User: How does an antibody grip a row of β-strands where acidic and small polar side chains are mixed with scattered hydrophobic ones? That is the problem at this site on cuticle protein AMP4, from Decapoda.

The target is: MSEVMGSDAQLLSETSENQGDGNFAYSYSIDNGINVDAAGSPGTAGQSNIVGSYTVPLADGGFAVIRYIANEDGFQPESEILR

The starting antibody Fv is: VH: QVQLVQSGAEVKKPGASVKVSCKASGYTFTNRDINWVRQATGQGLEWMGWINPNSGNTGYAQKFQGRVTMTRNTSISTAYMELSSLRSEDTAVYYCARRLLSLPGRALDYWGQGTTVTVSS VL: QSVLTQPPSVSAAPGQKVTISCSGSSSNIRWGGVSWYQQLPGTAPKLLIYDNNKRPSGIPDRFSGSKSGTSATLGITGLQTGDEADYYCGTSDVVANHVIVFGGGTKLTVL

Predicted structure:
Amino acid sequence: MSEVMGSDAQLLSETSENQGDGNFAYSYSIDNGINVDAAGSPGTAGQSNIVGSYTVPLADGGFAVIRYIANEDGFQPESEILR
Amino acid sequence: QVQLVQSGAEVKKPGASVKVSCKASGYTFTNRDINWVRQATGQGLEWMGWINPNSGNTGYAQKFQGRVTMTRNTSISTAYMELSSLRSEDTAVYYCARRLLSLPGRALDYWGQGTTVTVSS
Amino acid sequence: QSVLTQPPSVSAAPGQKVTISCSGSSSNIRWGGVSWYQQLPGTAPKLLIYDNNKRPSGIPDRFSGSKSGTSATLGITGLQTGDEADYYCGTSDVVANHVIVFGGGTKLTVL
């Protein structure tokens, strides 16, 4: 968790849901400005399909927002820089 | 049949505190965040914060930071919202609502019936 | 002071179509999932639309949602007198630590 988020990041809050059938969701916030959301579902080929987004702070005080789909076709992101 | 049942109406004086309860049934209480939203008479909806009933983690709207405390008792599937240092502008209907499991949103799929809190001298 | 901007009121005759707009920003409408709520007089809000355009079970398909850029729209077709209510949009802010923000509400009058 902290290694993925950076060296000094502290988890501020976290929530998760698991329906027990391969469907799940989680979100968390980090004191350095990172926000994460993800949801997973069972894939047709036995994999997990994940839709997610994350917000990452930039050195100039802005943020990058990334949304992605991760499925049998790989990682498929889109993004925007917010100022 | 998901249901959120809230505690009854409260009348308070300025400076007091109020604690509203929200009892959940029809689903596994610890699997979904509970959010609190208030609505003053004739006004819109104002989000106050959320609690994850499994971990007890919370996130509060900045306006209420320092005055609101959200808690839960998982053994009775009940969430609580306590608002302190009440003022007349805190007069409102207070709702609990369950987060829908979805992305990218944080929609609220089931709502309690509301608890009227009146703050008057 | 609502973060999301809605018209204060709209009206239409029974059987007609009405739309209600909701304007926000990149940090909320564009990247957050938009939800719509119906509040009949004296009742709690009821979820009509989530994640921009999805209907929960039990919501008829004459209610629809859409989003383009930083703007979202609720559509109601086959308008009925029972649709007279206040309607709120809501979304999460992807920068502000999962804060939920609402529009100011729109009063629908069926004439």
């Amino acid at each position: 968790m902290s290694e993925v988020m950076g060296s000094d990041a502290q988890l501020l809050s976290e929530t998760s849901e698991n329906q027990g059938d391969g469907n799940f969701a989680y979100s968390y916030s980090i004191d350095n400005g990172i926000n994460v959301d993800a949801a997973g579902s069972p894939g047709t080929a036995g994999q997990s399909n994940i839709v997610g987004s994350y917000t990452v702070p930039l050195a100039d005080g802005g943020f990058a927002v990334i949304r992605y789909i991760a499925n049998e076709d790989g990682f498929q992101p889109e993004s925007e820089i917010l100022r | 049949q998901v249901q959120l049942v809230q505690s009854g109406a409260e009348v308070k004086k300025p400076g007091a505190s109020v604690k509203v309860s929200c009892k959940a049934s029809g689903y596994t209480f610890t699997n979904r965040d509970i959010n609190w939203v208030r609505q003053a008479t004739g006004q819109g909806l104002e989000w106050m914060g959320w609690i994850n009933p499994n971990s007890g983690n919370t996130g509060y709207a900045q306006k209420f930071q320092g005055r609101v405390t959200m808690t839960r008792n998982t053994s009775i599937s009940t969430a609580y919202m306590e608002l302190s240092s009440l003022r007349s502008e805190d007069t409102a209907v207070y709702y609990c609502a369950r987060r829908l499991l979805s992305l990218p949103g944080r929609a609220l799929d089931y709502w309690g019936q509301g608890t009227t809190v009146t703050v008057s001298s | 002071q609502s973060v999301l901007t809605q018209p204060p009121s709209v009206s239409a005759a029974p059987g007609q179509k009405v739309t209600i707009s909701c304007s926000g920003s990149s940090s909320n409408i564009r990247w957050g999932g938009v939800s719509w709520y119906q509040q009949l007089p004296g009742t709690a809000p009821k979820l009509l639309i989530y994640d921009n355009n999805k209907r929960p079970s039990g919501i008829p398909d004459r209610f629809s949602g859409s989003k383009s850029g930083t703007s979202a729209t609720l559509g109601i077709t086959g308008l009925q007198t029972g649709d007279e209510a206040d309607y709120y949009c809501g979304t999460s802010d992807v920068v502000a630590n999962h804060v939920i923000v609402f529009g100011g509400g729109t009063k629908l009058t069926v004439l």

Advisor: It needs to cover the hydrophobic patches while finding partners for the polar groups it takes away from water. All structures and effects on binding here are inferred by computation, and none is measured. Numbering is sequential along each chain and follows no antibody scheme.

User: The first step puts arginine in place of light-chain Ser26 and alanine in place of light-chain His98. The serine grazes target Glu80 and Leu82, while the histidine lies against Ser27 and Tyr28 and hydrogen-bonds to Ser29. What happens?

Advisor: The pair is predicted to impair binding, so the start is kept. No reliable bound structure emerges. Losing the histidine's ring and hydrogen bond is a plausible cause, though the arginine may contribute.

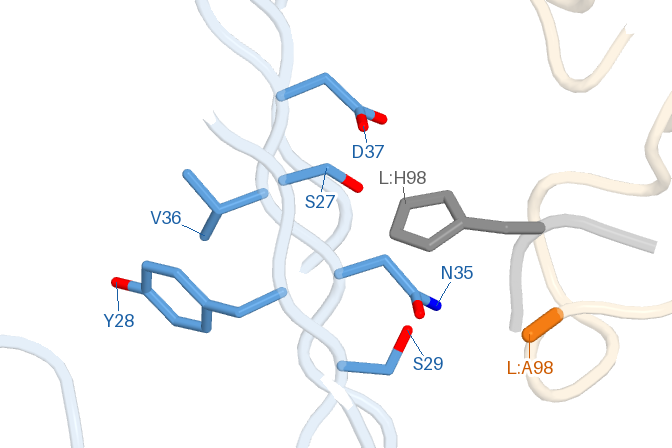
Alanine in place of light-chain His98, with the old side chain gray, the new one orange, and target residues, including Ser27, Tyr28 and Ser29, blue. Dashes in these pictures mark polar contacts in a single prediction; some don't hold up in repeat predictions, and the text doesn't count them.

User: What about tyrosine in place of heavy-chain Leu100, with tryptophan in place of light-chain Arg30? The leucine has no lasting target contact, and the arginine forms a salt bridge with target Glu80.

Advisor: This is predicted to impair binding severely and is dropped. The model cannot place the complex with confidence. Either bulky ring might crowd its surroundings.

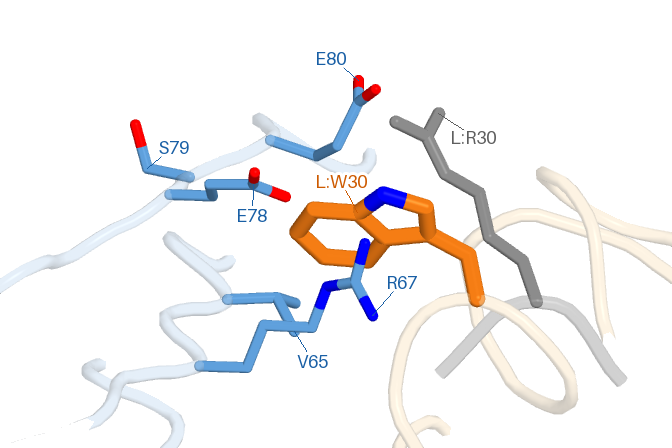
Tryptophan in place of light-chain Arg30, near target Arg67, Glu78 and Glu80.

User: Next come alanine in place of heavy-chain Arg32 and isoleucine in place of heavy-chain Leu100. Only the arginine has a steady partner, target Glu17, through packing and a salt bridge.

Advisor: Together they are predicted to impair binding, and neither is kept. There is no trustworthy structure, but alanine cannot pair with a carboxylate, and a β-branched isoleucine could also disturb CDR-H3.

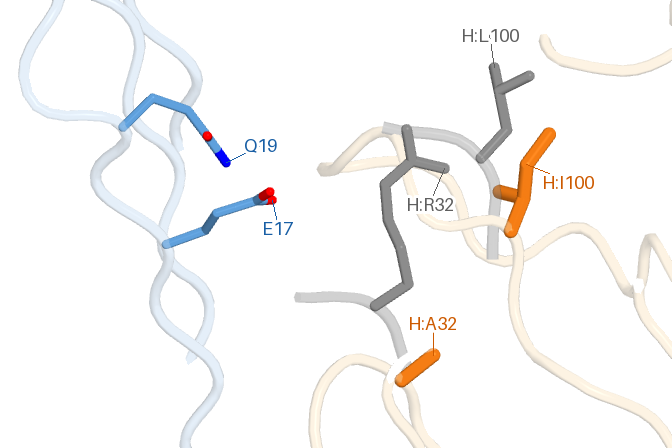
Alanine in place of heavy-chain Arg32 and isoleucine in place of heavy-chain Leu100, with target Glu17 and Gln19.

User: And tyrosine in place of light-chain Trp31? The tryptophan covers target Val65, Arg67 and Glu78 through Glu80, hydrogen-bonding to Glu80 and, through backbone, to Arg67.

Advisor: That mutation alone is predicted to impair binding, so tryptophan stays. The new geometry is uncertain, but the smaller ring probably covers less of these strands.

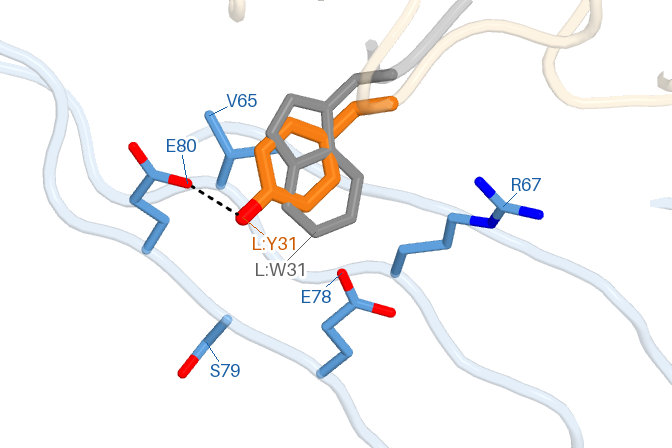
Tyrosine in place of light-chain Trp31, beside target Val65, Arg67 and Glu80.

User: Suppose lysine goes in place of heavy-chain Trp50, which rests on target Ser13, and histidine in place of the noncontacting heavy-chain Leu100.

Advisor: The prediction is impaired binding, leaving the start as the best design so far. No dependable arrangement is found. A flexible, charged lysine may be a poor substitute for a flat ring, but the histidine's effect cannot be separated out.

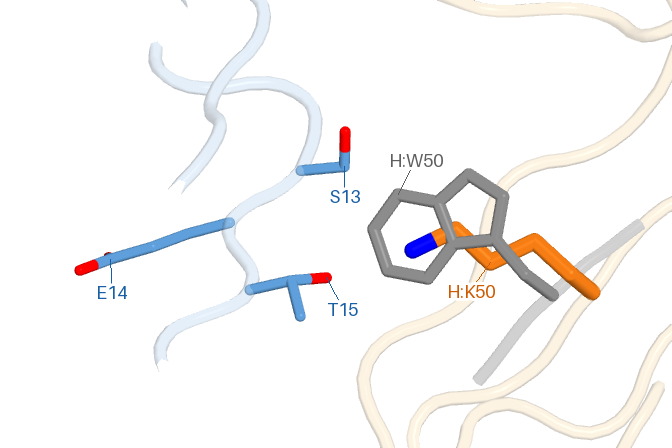
Lysine in place of heavy-chain Trp50, with target Ser13, Glu14 and Thr15.

User: What of proline in place of heavy-chain Leu103, plus aspartate in place of light-chain Asn52? The leucine sits on target Asp37, Ala38 and Ala39, and the asparagine has no regular partner.

Advisor: This step is predicted to improve binding, and both mutations carry forward. Proline keeps the leucine's contacts and adds target Val51 and Gly52. The aspartate forms a salt bridge with target Arg67, although light-chain Trp31 loses its backbone bond there. A stiffer loop, the new charge pair, or both could be responsible.

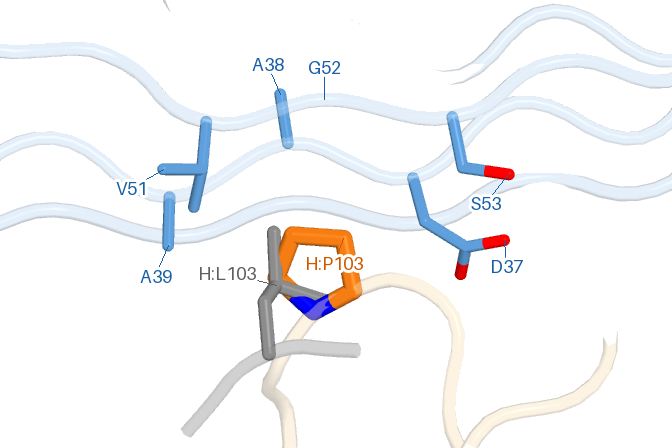
Proline in place of heavy-chain Leu103, with target Asp37 through Ala39, Val51 and Gly52.

User: In that design, heavy-chain Arg99 hydrogen-bonds to target Ser27 and forms a salt bridge with Asp37. How does asparagine in place of Arg99 fare?

Advisor: It is predicted to impair binding, so arginine remains. Asparagine makes no persistent contact, presumably because it is too short and has no charge to attract the aspartate.

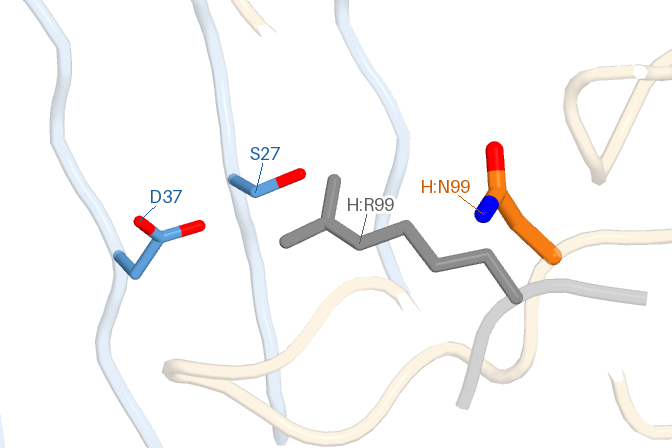
Asparagine in place of heavy-chain Arg99, with target Ser27 and Asp37.

User: Now take lysine in place of light-chain Arg30 and tryptophan in place of light-chain His98. Here the arginine only brushes target Glu80, and the histidine rests against Asn35.

Advisor: Predicted binding is essentially unchanged, and the pair is not adopted. Lysine forms a salt bridge with Glu80, and tryptophan keeps the Asn35 contact. Heavy-chain Asp33 and Arg106 gain hydrogen bonds to target Ser13 and Asn35, respectively. The contacts do not explain why no benefit follows.

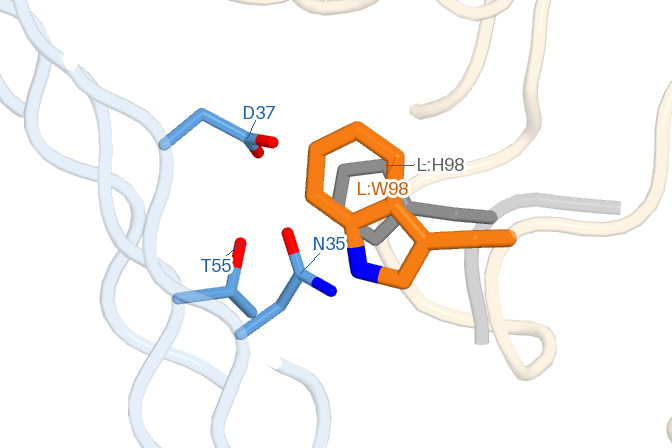
Tryptophan in place of light-chain His98, near target Asn35, Asp37 and Thr55.

User: What about glutamate in place of light-chain Ser26 and asparagine in place of light-chain Arg30? Both old residues skim target Glu80, and the serine also skims Leu82.

Advisor: These are predicted to improve binding, and both join the best design so far. Asparagine hydrogen-bonds to target Arg67, including through backbone. Light-chain Trp31 extends onto target Ile66 and Leu82, while heavy-chain Pro104 leaves Arg67. The glutamate sits near the like charge of Glu80, so the asparagine seems the likelier contributor, but neither is tested alone.

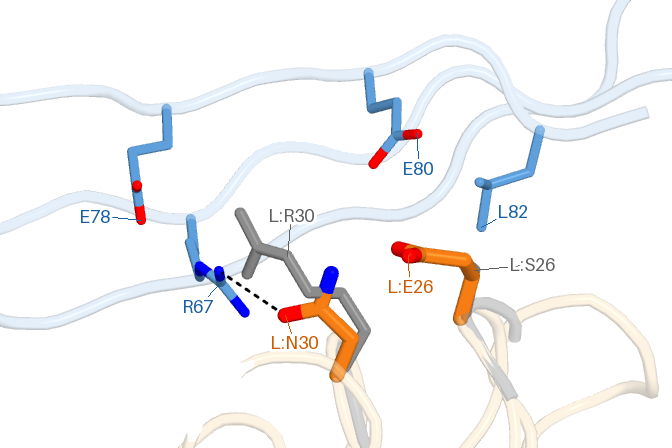
Asparagine in place of light-chain Arg30 and glutamate in place of light-chain Ser26, with target Arg67, Glu78, Glu80 and Leu82.

User: Light-chain Trp31 now spans target Val65 through Arg67, Glu78 through Glu80, and Leu82, still hydrogen-bonding to Glu80. What does aspartate in place of Trp31 do?

Advisor: It is predicted to impair binding greatly and is discarded. No convincing complex results. Aspartate probably gives up the broad packing while bringing negative charge toward two glutamates.

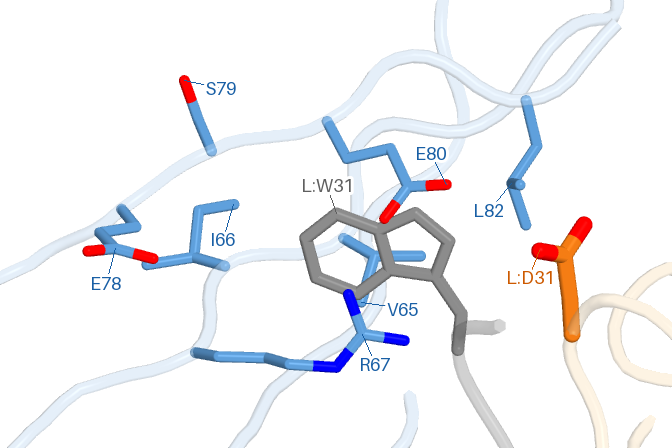
Aspartate in place of light-chain Trp31, with target Val65, Arg67, Glu78 and Glu80.

User: Consider phenylalanine in place of heavy-chain Pro103 and threonine in place of light-chain Val94. The proline contacts target Asp37 through Ala39, Val51 and Gly52, while the valine just reaches Thr55, Val65 and Leu82.

Advisor: A large impairment of binding is predicted, so both old residues stay. The bound geometry is unresolved. Phenylalanine may be too big for the proline's niche, and threonine adds polarity near hydrophobic side chains. Either could matter.

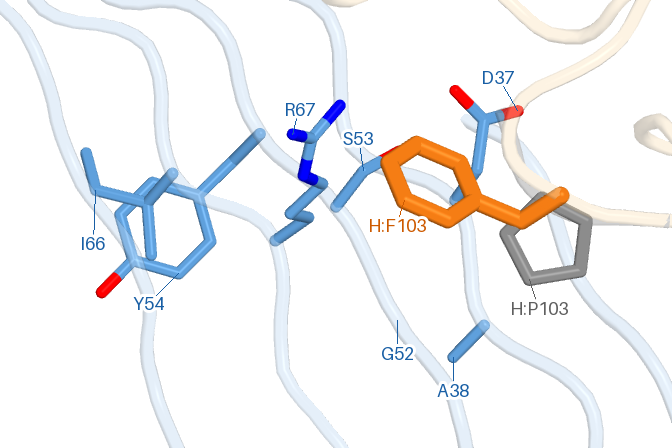
Phenylalanine in place of heavy-chain Pro103, overlaid on the earlier design's pose, with target Asp37, Ala38, Gly52 and Ser53.

User: And phenylalanine in place of heavy-chain Pro104, which has only glancing contact with target Asp37 and Ser53?

Advisor: This mutation is predicted to improve binding and is kept. The ring lies across target Val51, Gly52, Ser53 and Arg67, probably using the space that glycine leaves open. Heavy-chain Pro103 trades target Asp37 and Ala38 for a backbone hydrogen bond to Ser53. Light-chain Asp52 regains its salt bridge with target Arg67 as light-chain Asn30 loses its backbone bond there, and light-chain Val94 settles on target Val65.

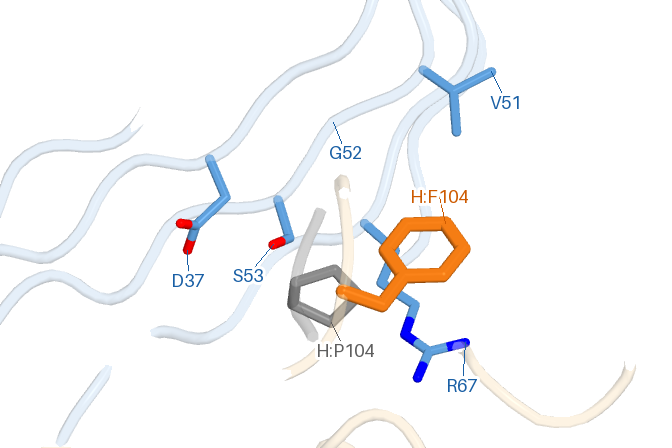
Phenylalanine in place of heavy-chain Pro104, with target Val51, Gly52, Ser53 and Arg67.

User: How about threonine in place of both heavy-chain Ser55 and light-chain His98? The serine grazes target Leu12, and the histidine now packs against and hydrogen-bonds to Asn35 and Thr55.

Advisor: The combination is predicted to impair binding and is set aside. Heavy-chain Thr55 still grazes Leu12, whereas light-chain Thr98 only brushes target Ser29. The lost histidine contacts are the likelier cause, though not an isolated one.

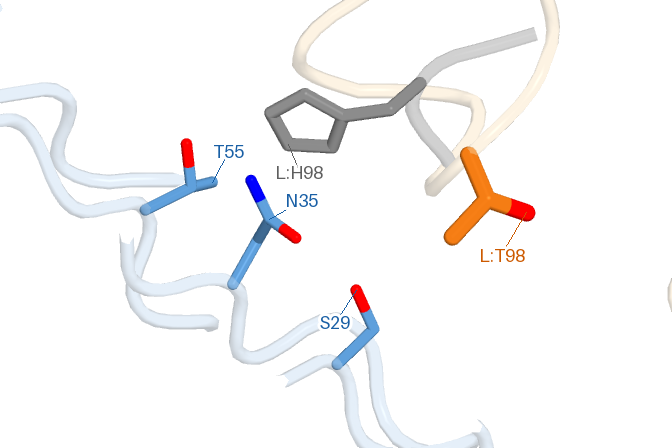
Threonine in place of light-chain His98, with target Ser29, Asn35 and Thr55.

User: Another step has glycine in place of heavy-chain Asn57 and tyrosine in place of light-chain Trp31. The asparagine hydrogen-bonds to the backbone of target Leu11 and Leu12. The tryptophan covers Val65 through Arg67 and Glu78 through Glu80.

Advisor: This is predicted to impair binding, and neither carries forward. Glycine scarcely reaches Leu12. Tyrosine contacts Val65, Glu80 and Leu82 and makes a backbone bond to Arg67, but lacks the Glu80 hydrogen bond. Light-chain His98 also loses its bond to target Asn35. Both mutations may cost something, and tyrosine is already unfavorable alone in the starting design.

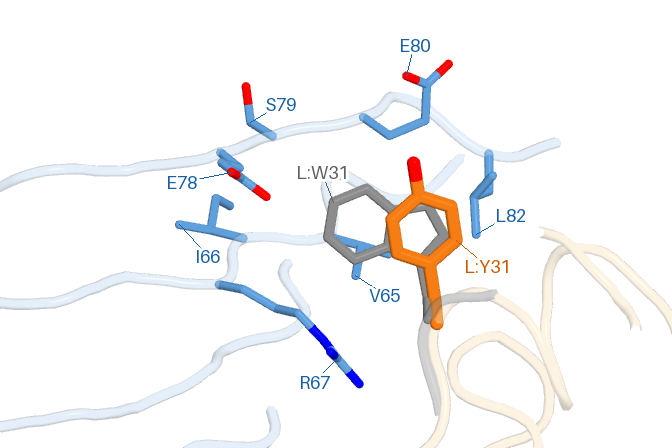
Tyrosine in place of light-chain Trp31, with target Val65, Arg67, Glu80 and Leu82.

User: What follows from isoleucine in place of heavy-chain Asn31 and glutamine in place of light-chain His98? The asparagine lightly touches target Thr15 and Ser16, and the histidine holds Asn35 and Thr55.

Advisor: Binding is predicted to be impaired, so the best design so far stands. Isoleucine meets target Glu17, but glutamine finds no steady partner, and light-chain Val95 leaves target Phe63 and Leu82. Glutamine may lack the shape a ring supplies, although the isoleucine could share the blame.

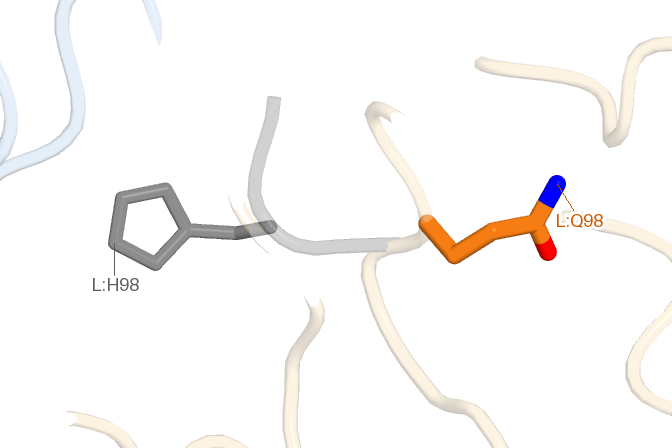
Glutamine in place of light-chain His98, with the old binder overlaid on the new pose.

User: And isoleucine in place of light-chain Val95, which nestles against target Phe63 and Leu82?

Advisor: It is predicted to leave binding about the same, so valine is retained. Isoleucine touches the same residues, suggesting that the patch tolerates an extra carbon without rewarding it.

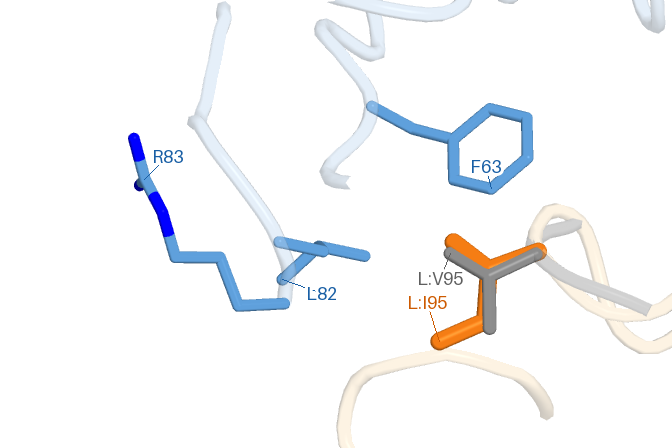
Isoleucine in place of light-chain Val95, beside target Phe63 and Leu82.

User: Light-chain Gly32 makes faint contact with target Arg67. What about tyrosine in place of Gly32?

Advisor: That is predicted to impair binding sharply, and glycine stays. Tyrosine merely skims target Asn35, while light-chain Trp31 loses its packing on target Glu78 and Ser79 and its bond to Glu80. Light-chain Val94 gains some packing, but the added bulk appears to shift the tryptophan at greater cost.

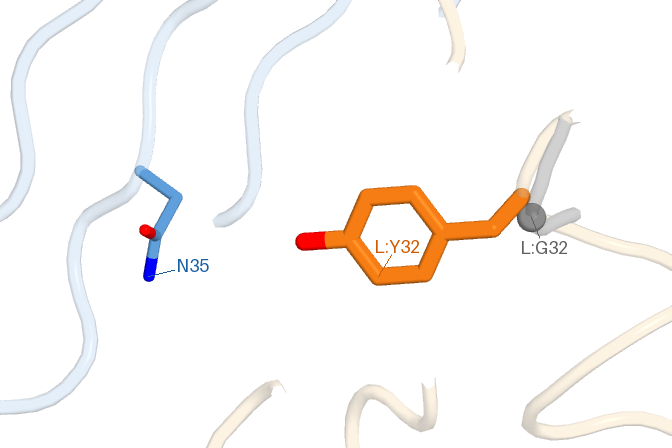
Tyrosine in place of light-chain Gly32, with target Asn35.

User: What happens with aspartate in place of heavy-chain Pro103 and glutamine in place of light-chain Gly32? The proline rests on target Ala39 and Val51 with a backbone bond to Ser53, and the glycine grazes Arg67.

Advisor: They are predicted to impair binding and are not kept. Aspartate only brushes target Asp37, glutamine has no lasting contact, and heavy-chain Phe104 loses target Arg67. A carboxylate probably suits this nonpolar spot beside Asp37 poorly, and glutamine may crowd the glycine's position.

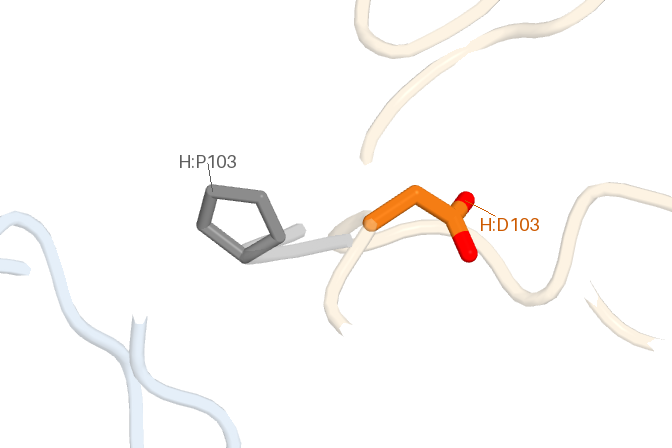
Aspartate in place of heavy-chain Pro103, with the old binder overlaid on the new pose.

User: Which design is best overall?

Advisor: It has proline in place of heavy-chain Leu103, phenylalanine in place of heavy-chain Pro104, and glutamate, asparagine and aspartate in place of light-chain Ser26, Arg30 and Asn52, respectively. Together these are predicted to improve binding greatly over the start, with a confidently modelled interface.

Its sequence is: VH: QVQLVQSGAEVKKPGASVKVSCKASGYTFTNRDINWVRQATGQGLEWMGWINPNSGNTGYAQKFQGRVTMTRNTSISTAYMELSSLRSEDTAVYYCARRLLSPFGRALDYWGQGTTVTVSS VL: QSVLTQPPSVSAAPGQKVTISCSGSESNINWGGVSWYQQLPGTAPKLLIYDDNKRPSGIPDRFSGSKSGTSATLGITGLQTGDEADYYCGTSDVVANHVIVFGGGTKLTVL

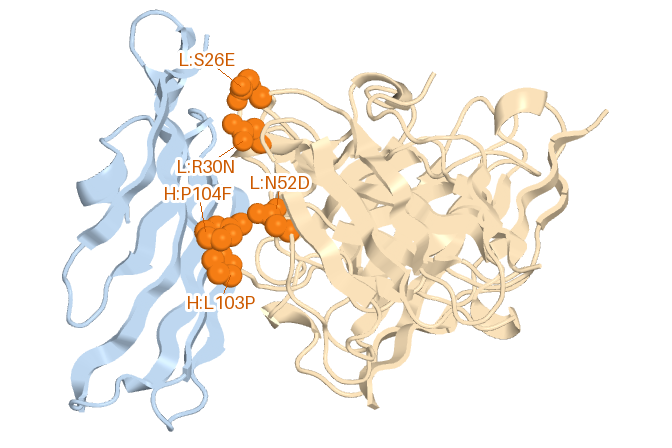
The whole final complex, with the target pale blue, the binder pale orange, and side chains that differ from the start as orange spheres.

User: So what does this target want from a binder?

Advisor: The predictions favor rings laid against its strands: light-chain Trp31 over target Val65 through Arg67 and Glu78 through Glu80, heavy-chain Pro103 and Phe104 around target Val51 through Ser53, and light-chain His98 at target Asn35 and Thr55. Valine or isoleucine at light-chain position 95 suits target Phe63 and Leu82.

They also favor matched polar partners, most clearly heavy-chain Arg99 at target Asp37. Support for heavy-chain Arg32 at target Glu17, and for light-chain Asn30 and Asp52 near target Arg67, comes only from paired mutations.

They argue against shrinking light-chain Trp31 or enlarging light-chain Gly32. Less certainly, they disfavor a bulky or acidic residue at heavy-chain position 103 and a side chain without a ring at light-chain position 98.